# Side-chain changes in a minibinder against an EthD domain protein

The target, a bacterial EthD domain-containing protein: MIRVTILYPNEQGAWFDLGYYLDSHIPLALDRLGSAVKGVWVDHGIGAGSQGPRPPFFAMCHFLADSSEAYEKALDPHREELAQDIGNYTNVKPLIQFSEVRLSR

The starting design, an 81-residue minibinder: QLFGLENLTPEEAQEQAAAIAAYLGENPEEIDAFIAEHADYLRRQLAKQGPSLKDLRRFLKSMVENGPELYVDDLVAMLFN

Modelled complex:
């Protein structure tokens, strides 16, 4: 199984509307992606631990999927709609990483 | 006016930004009034950089939600750069 991680960098001058993200964007994404998403985690950044109080990312979203191909196929019809919604909650360009799950407890 | 924004030294700009962040953090309902009170200055300042008053409003709401003291340097850049 794989995880898709969407990260929102906390750059100078960046803003992020967590309320809209949780109440509107994530529900929209889950509705469009359907059964391709096997799990979702949304994290609000709270700091960098001993490195300081400012989190490097405002937020992260993790989707669990069977494969990158299954996720991308489900996403393809909805890319423009989901991309256009980004401006409603942030001015940040998200970073996206696909990862293989190697340990889960 | 609760804040003076014009003709500040860099040190004064830092101090005012910290005061504004603390005030709006404690009084988030005052964001719109702050923007309205300083609208002429803010339009002139933001025109140099490209953001609109709407962009500033979104930034201020984000700042107070995410820990206003962490964004004082960002605020200095937006208001006084």

The site consists mainly of target loops, including Asn10 to Phe16 and Pro53 to Arg54, beside the strand residues His44 and Phe58. The binder meets it with Arg58, Phe59, Ser62, Glu65 and Asn66 on helix 3, and Leu70, Tyr71 and Asp74 on helix 4.

All structures and binding changes here come from computational modelling, and none is measured. Each trial changes the binder and is compared with the reference, the best design up to that point.

## 1. Asp74Asn/Ala77Phe

This pair is predicted to impair binding severely. In the reference, helix 4's Asp74 forms a salt bridge with target Arg54, hydrogen bonds to the backbone of target Gly13 and rests against target Gln12, which Ala77 only grazes. The variant has no reliable bound structure. Lost charge or added bulk could be responsible.

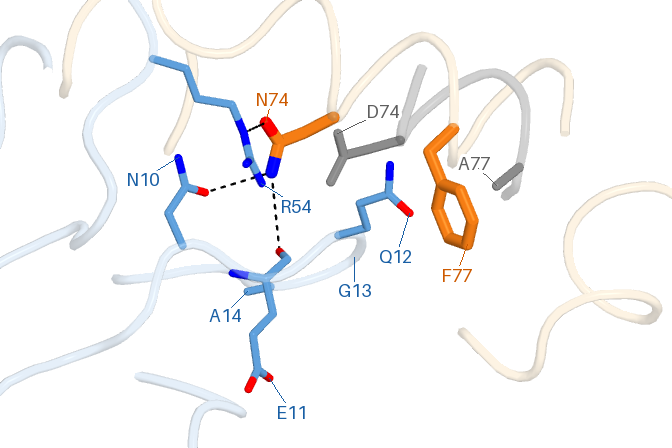
Asp74Asn/Ala77Phe near target Gln12, Gly13 and Arg54, with old side chains gray, new ones orange and target residues blue. Only one of the repeated predictions is pictured each time, with dashes for its possible hydrogen bonds; the text follows the consensus of the predictions, so the two can differ.

## 2. Asn66Tyr

Predicted affinity is higher. On helix 3, Asn66 hydrogen bonds to target His44 and touches target Phe58. Tyrosine gives up that bond, but packs against both residues and hydrogen bonds to the Phe58 backbone. A ring with a polar tip seems well suited to this aromatic patch.

Nearby, binder Glu65 settles against target His44 and is no longer close to the like charge of target Asp17, while binder Tyr71 loses contact with target Phe58. Asn66Tyr is carried forward.

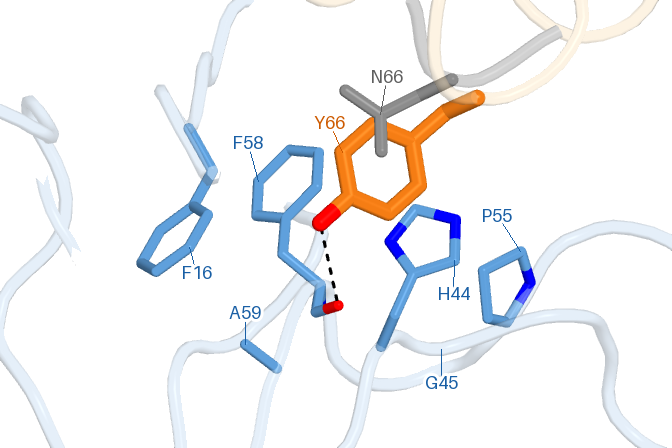
Asn66Tyr with target Phe16, His44 and Phe58.

## 3. Arg58Lys/Glu65Asp/Leu70Phe

Together these are predicted to impair binding. Lys58 still lies against target Trp15 but lacks arginine's hydrogen bond to the backbone of target Gly87, and the shorter Asp65 scarcely reaches target His44. Phe70 reproduces leucine's contacts with target Pro53 and Arg54. The lost bond is a plausible cost, though it is not tested alone.

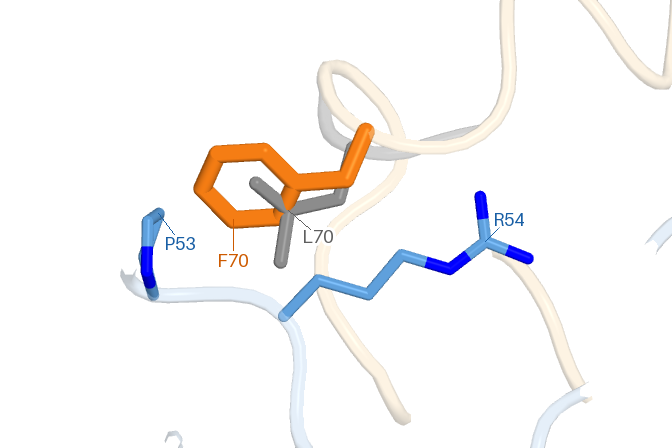
Leu70Phe beside target Pro53 and Arg54.

## 4. Arg58Gln/Tyr66Phe/Leu70Phe

The variant has lower predicted affinity. Its packing survives, and Phe66 even adds contact with target Phe16. However, each changed position loses a hydrogen bond to the target: 58 to the Gly87 backbone, 66 to the Phe58 backbone, and 70, through its own backbone, to Arg54. Extra nonpolar contact apparently cannot make up for these combined losses.

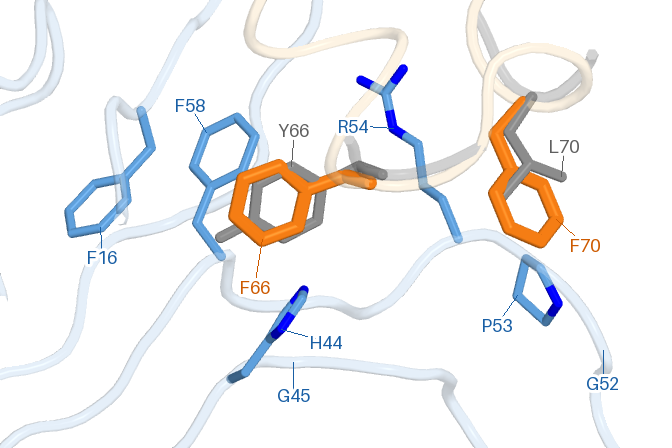
Tyr66Phe and Leu70Phe with target Phe16, His44, Pro53, Arg54 and Phe58.

## 5. Glu65Gln/Leu70Tyr

These changes are predicted to impair binding. Glu65 packs against target His44, whereas the neutral Gln65 only brushes it and target Leu18. Tyr70 keeps leucine's contacts with target Pro53 and Arg54, so the larger ring finds no new partner. The contacts do not settle which change is responsible.

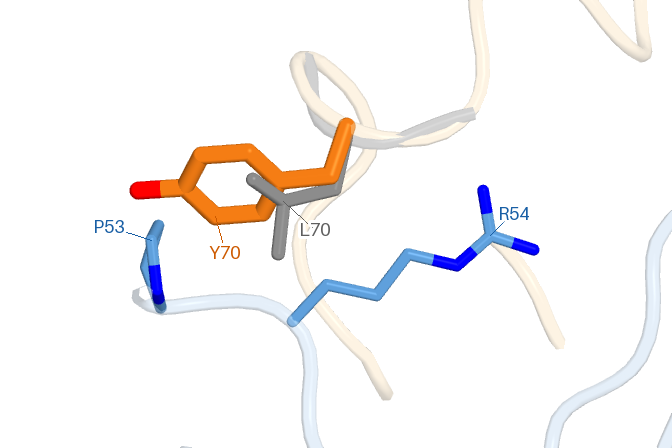
Leu70Tyr next to target Pro53 and Arg54.

## 6. Glu65Arg

Predicted affinity is much lower. The change replaces an acid lying against target His44 with a longer, positive side chain, and the model can no longer place the binder with confidence. Target Asp17 is nearby, but an opposite charge in the neighbourhood is evidently no guarantee of a good fit.

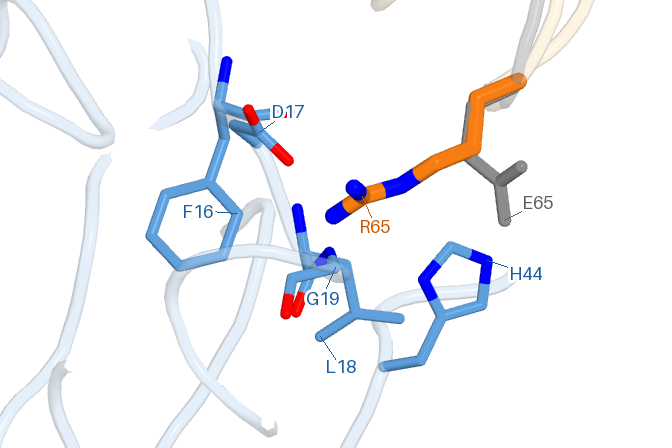
Glu65Arg, laid onto the earlier design's pose, near target Asp17, Leu18 and His44.

## 7. Leu70Phe/Tyr71Glu

This combination is predicted to impair binding sharply. On helix 4, Tyr71 normally hydrogen bonds to target Asn10 and packs against it and target Arg54. No dependable pose emerges for the variant. Because earlier designs with Phe70 still dock, suspicion falls on replacing the Tyr71 ring with a flexible acid.

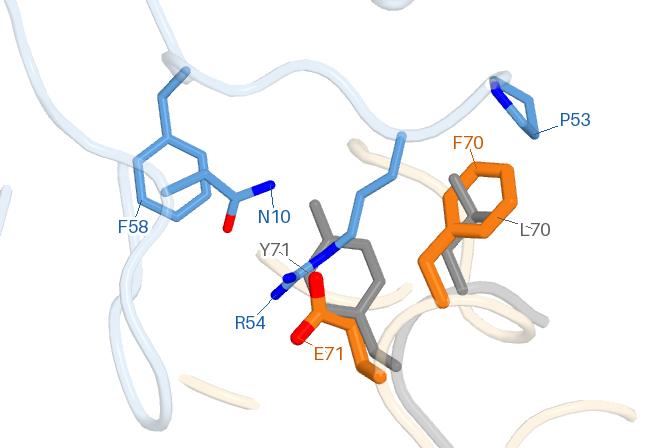
Leu70Phe/Tyr71Glu with target Asn10, Pro53, Arg54 and Phe58.

## 8. Asp74Glu

Predicted affinity falls steeply. Glutamate keeps the charge and adds just one methylene, yet the complex cannot be modelled reliably. Aspartate engages both the Gly13 backbone and Arg54 of the target, and probably needs its exact length to do so.

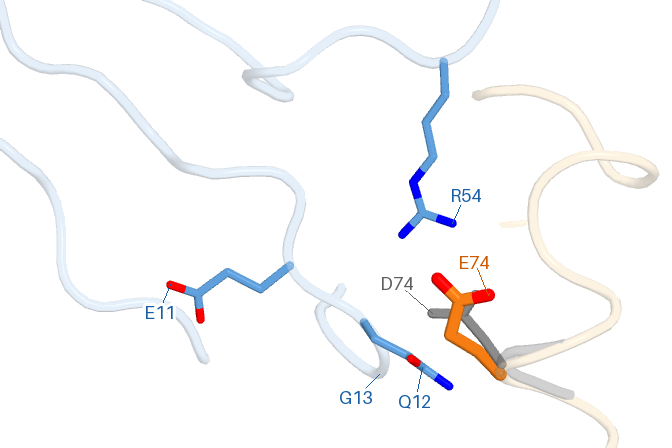
Asp74Glu, laid onto the earlier design's pose, with target Gln12, Gly13 and Arg54.

## 9. Tyr71Leu

The change is predicted to impair binding greatly. Leucine is hydrophobic, but has neither a hydroxyl to offer target Asn10 nor a flat face to lay against target Arg54. The binding mode becomes uncertain, suggesting that this position needs more than nonpolar bulk.

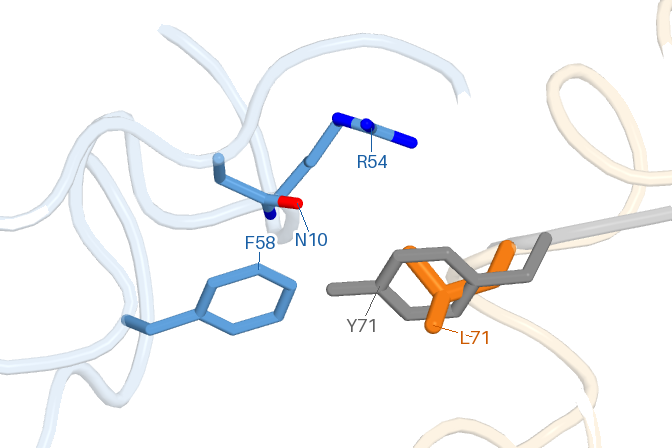
Tyr71Leu among target Asn10, Arg54 and Phe58.

## 10. Lys61Arg/Tyr66Gln/Leu70Asp

Predicted affinity is far lower. Gln66 hydrogen bonds to target His44 and touches target Phe58, much as the original asparagine does, but loses tyrosine's packing on His44 and its bond to the Phe58 backbone. Asp70 stops packing against target Arg54, and position 61 makes no lasting contact either way. Given trial 2, the missing tyrosine is a likely contributor.

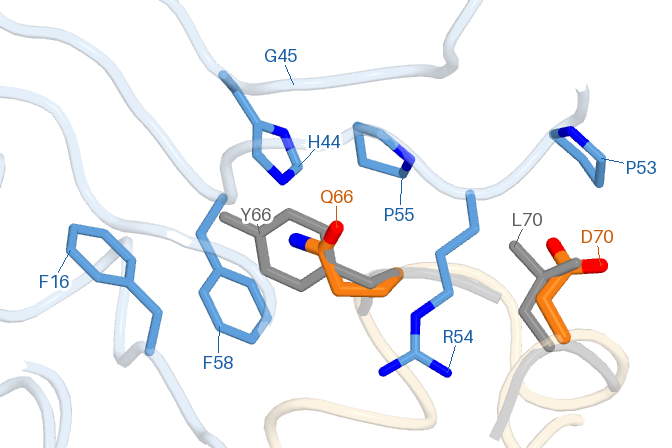
Tyr66Gln and Leu70Asp with target His44, Pro53, Arg54 and Phe58.

## 11. Glu65Asp/Leu70Asp/Ala77Pro

This set is predicted to improve binding. Asp70 keeps the contact with target Pro53 and the backbone hydrogen bond to target Arg54, while giving up leucine's packing on that arginine. Asp65 only skims target His44, and Pro77 loses alanine's faint contact with target Gln12.

These contacts do not explain the gain. An acid near target Arg54 may help electrostatically, but no salt bridge from Asp70 appears and no change is isolated. All three enter the reference, in which Tyr66 also hydrogen bonds to target His44.

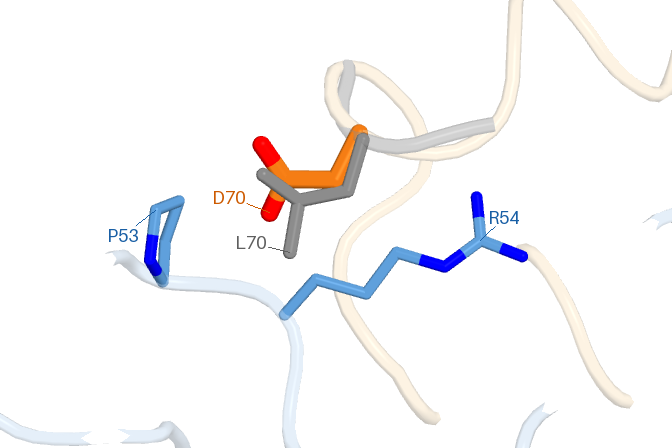
Leu70Asp alongside target Pro53 and Arg54.

## 12. Phe59Tyr/Tyr66Gln/Tyr71Glu

A large drop in affinity is predicted. Phe59, which lies against target Gly13, gains a hydroxyl, while the tyrosines serving target His44, Phe58, Asn10 and Arg54 are removed. The model finds no convincing pose. Losing those rings could suffice, so little can be concluded about position 59.

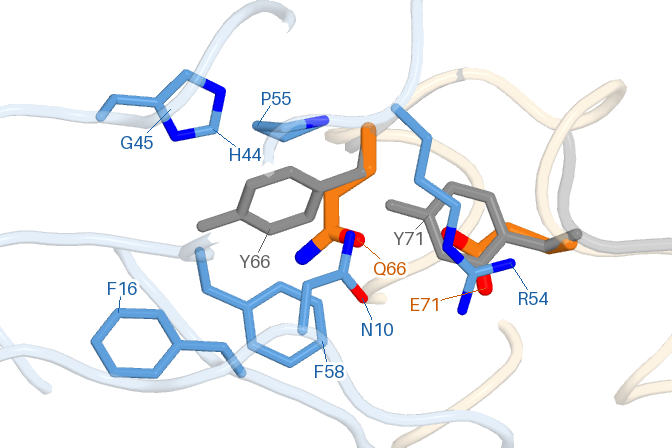
Tyr66Gln and Tyr71Glu, laid onto the earlier design's pose, with target Asn10, His44, Arg54 and Phe58.

## 13. Arg58Lys/Tyr66Asn

The pair is predicted to impair binding heavily. Lys58 again misses the backbone of target Gly87. Asn66 retains a hydrogen bond to target His44, but loses the packing there and the bond to the backbone of target Phe58. Binder Tyr71 regains contact with Phe58, apparently too little to compensate. The result agrees with the advantage of tyrosine in trial 2.

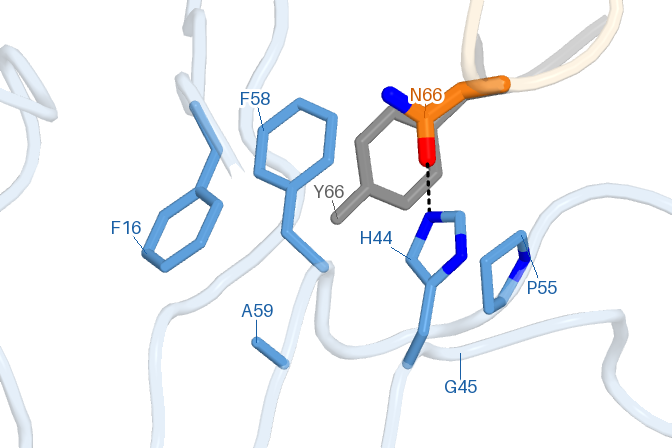
Tyr66Asn with target Phe16, His44 and Phe58.

## 14. Arg58His/Asp74Arg

Predicted affinity is far below that of the reference. His58 keeps contact with target Trp15 but loses the bond to target Gly87. Arg74 finds new hydrogen bonds to target Asn10 and Glu11, yet loses the one to Gly13 and puts a positive charge beside target Arg54.

Binder Asp73 takes over the salt bridge, while binder Phe59 leaves target Gly13 and Tyr66 loses its bond to target His44. The new polar contacts seem a poor exchange for the original arrangement.

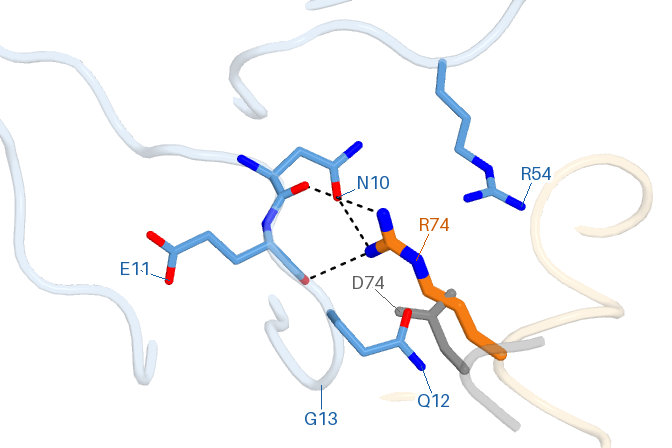
Asp74Arg with target Asn10, Glu11, Gly13 and Arg54.

## 15. Asp74Asn

On its own, this change is predicted to impair binding severely. Asparagine still hydrogen bonds to target Arg54, but the salt bridge, the bond to the Gly13 backbone and the packing on target Gln12 and Gly13 all disappear. Binder Tyr66 picks up contact with target Phe16, which does not offset this. Read with trial 8, the result suggests that position 74 needs both aspartate's charge and its length.

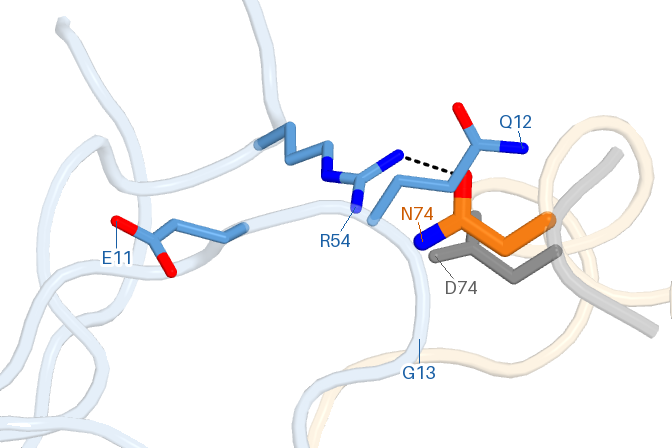
Asp74Asn with target Gln12, Gly13 and Arg54.

## 16. Ser62Trp/Tyr71Ser

The predicted loss of affinity is large. Ser62 sits against target Trp15 and hydrogen bonds to the backbone of target Phe16, a close approach that tryptophan may crowd. Ser71 is probably too short to replace tyrosine at target Asn10 and Arg54. With no trustworthy structure for the variant, the two effects cannot be separated.

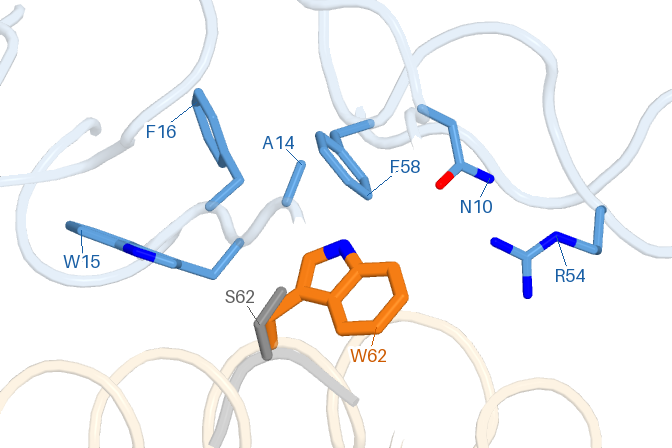
Ser62Trp near target Trp15, Phe16 and Phe58.

## 17. Tyr66Lys

Lysine leaves predicted affinity much lower. It still touches target Phe58 and finds hydrogen bonds to target Asn10 and the backbone of target Ala14, but abandons target His44 and the bond to the Phe58 backbone. Polar contacts from a flexible chain appear to be worth less here than a well-seated ring.

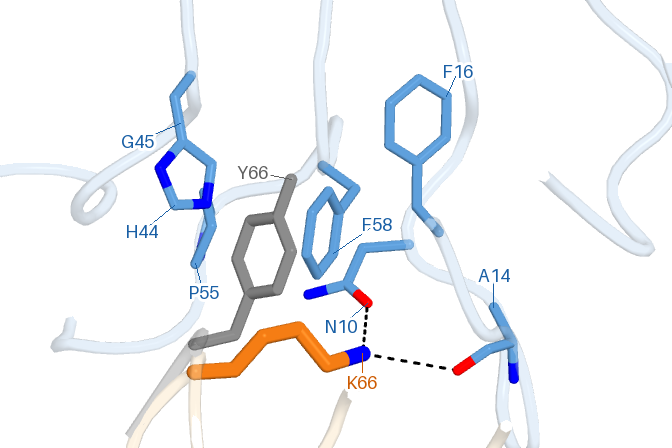
Tyr66Lys with target Asn10, Ala14, His44 and Phe58.

## 18. Arg43Glu/Pro51Lys

These changes are predicted to improve binding. Position 43 is on helix 2 and position 51 in a loop, and neither touches the target consistently before or after. The contacts therefore offer no explanation, although an effect on the binder's own conformation or charge distribution is possible. Both changes are kept.

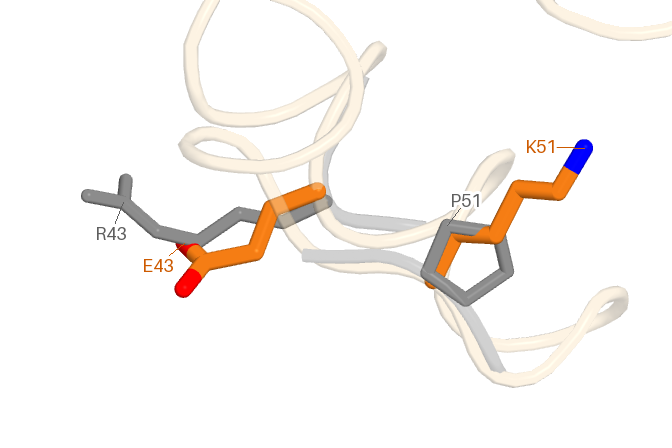
Arg43Glu/Pro51Lys, with no target residue close enough to be drawn.

## The final design and what the target favors

The best design overall comes from trial 18: QLFGLENLTPEEAQEQAAAIAAYLGENPEEIDAFIAEHADYLERQLAKQGKSLKDLRRFLKSMVDYGPEDYVDDLVPMLFN

It carries Arg43Glu/Pro51Lys/Glu65Asp/Asn66Tyr/Leu70Asp/Ala77Pro. Its interface is modelled with confidence, and its predicted affinity is far higher than that of the starting design.

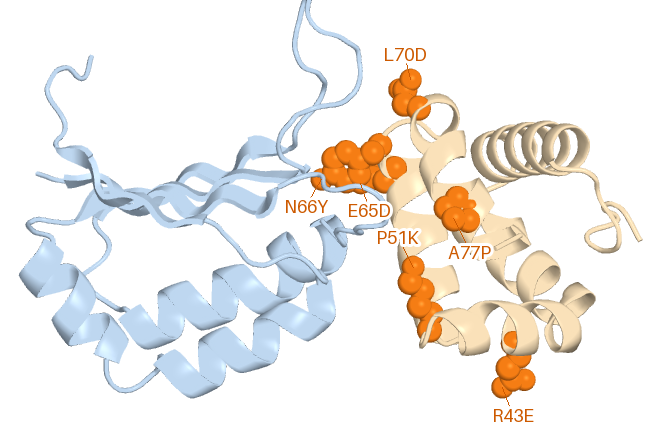
The final complex, with the target pale blue, the binder pale orange and side chains that differ from the start as orange spheres.

The predictions most clearly favor three binder residues. Position 74 wants aspartate, short and negative, linking the target's Gly13 backbone and Arg54. Position 66 wants tyrosine, packed against target His44 and Phe58 and bonded to the Phe58 backbone. Position 71 wants tyrosine against target Asn10 and Arg54. Even conservative changes such as Asp74Glu and Asp74Asn are best avoided, as is trading either ring for a smaller or flexible side chain.

On helix 3, the predictions also favor keeping Arg58, which lies on target Trp15 and reaches the Gly87 backbone, along with Phe59 against target Gly13 and a small, polar Ser62 at the Phe16 backbone. This evidence is weaker, since these positions change only in combination.

Positions 65 and 70 both accept aspartate. Arginine at 65 is strongly disfavored, and no design with an aromatic ring at 70 improves on its reference. Overall, the predictions favor well-seated rings and hydrogen bonds to the target's backbone, with a precisely placed acid facing target Arg54.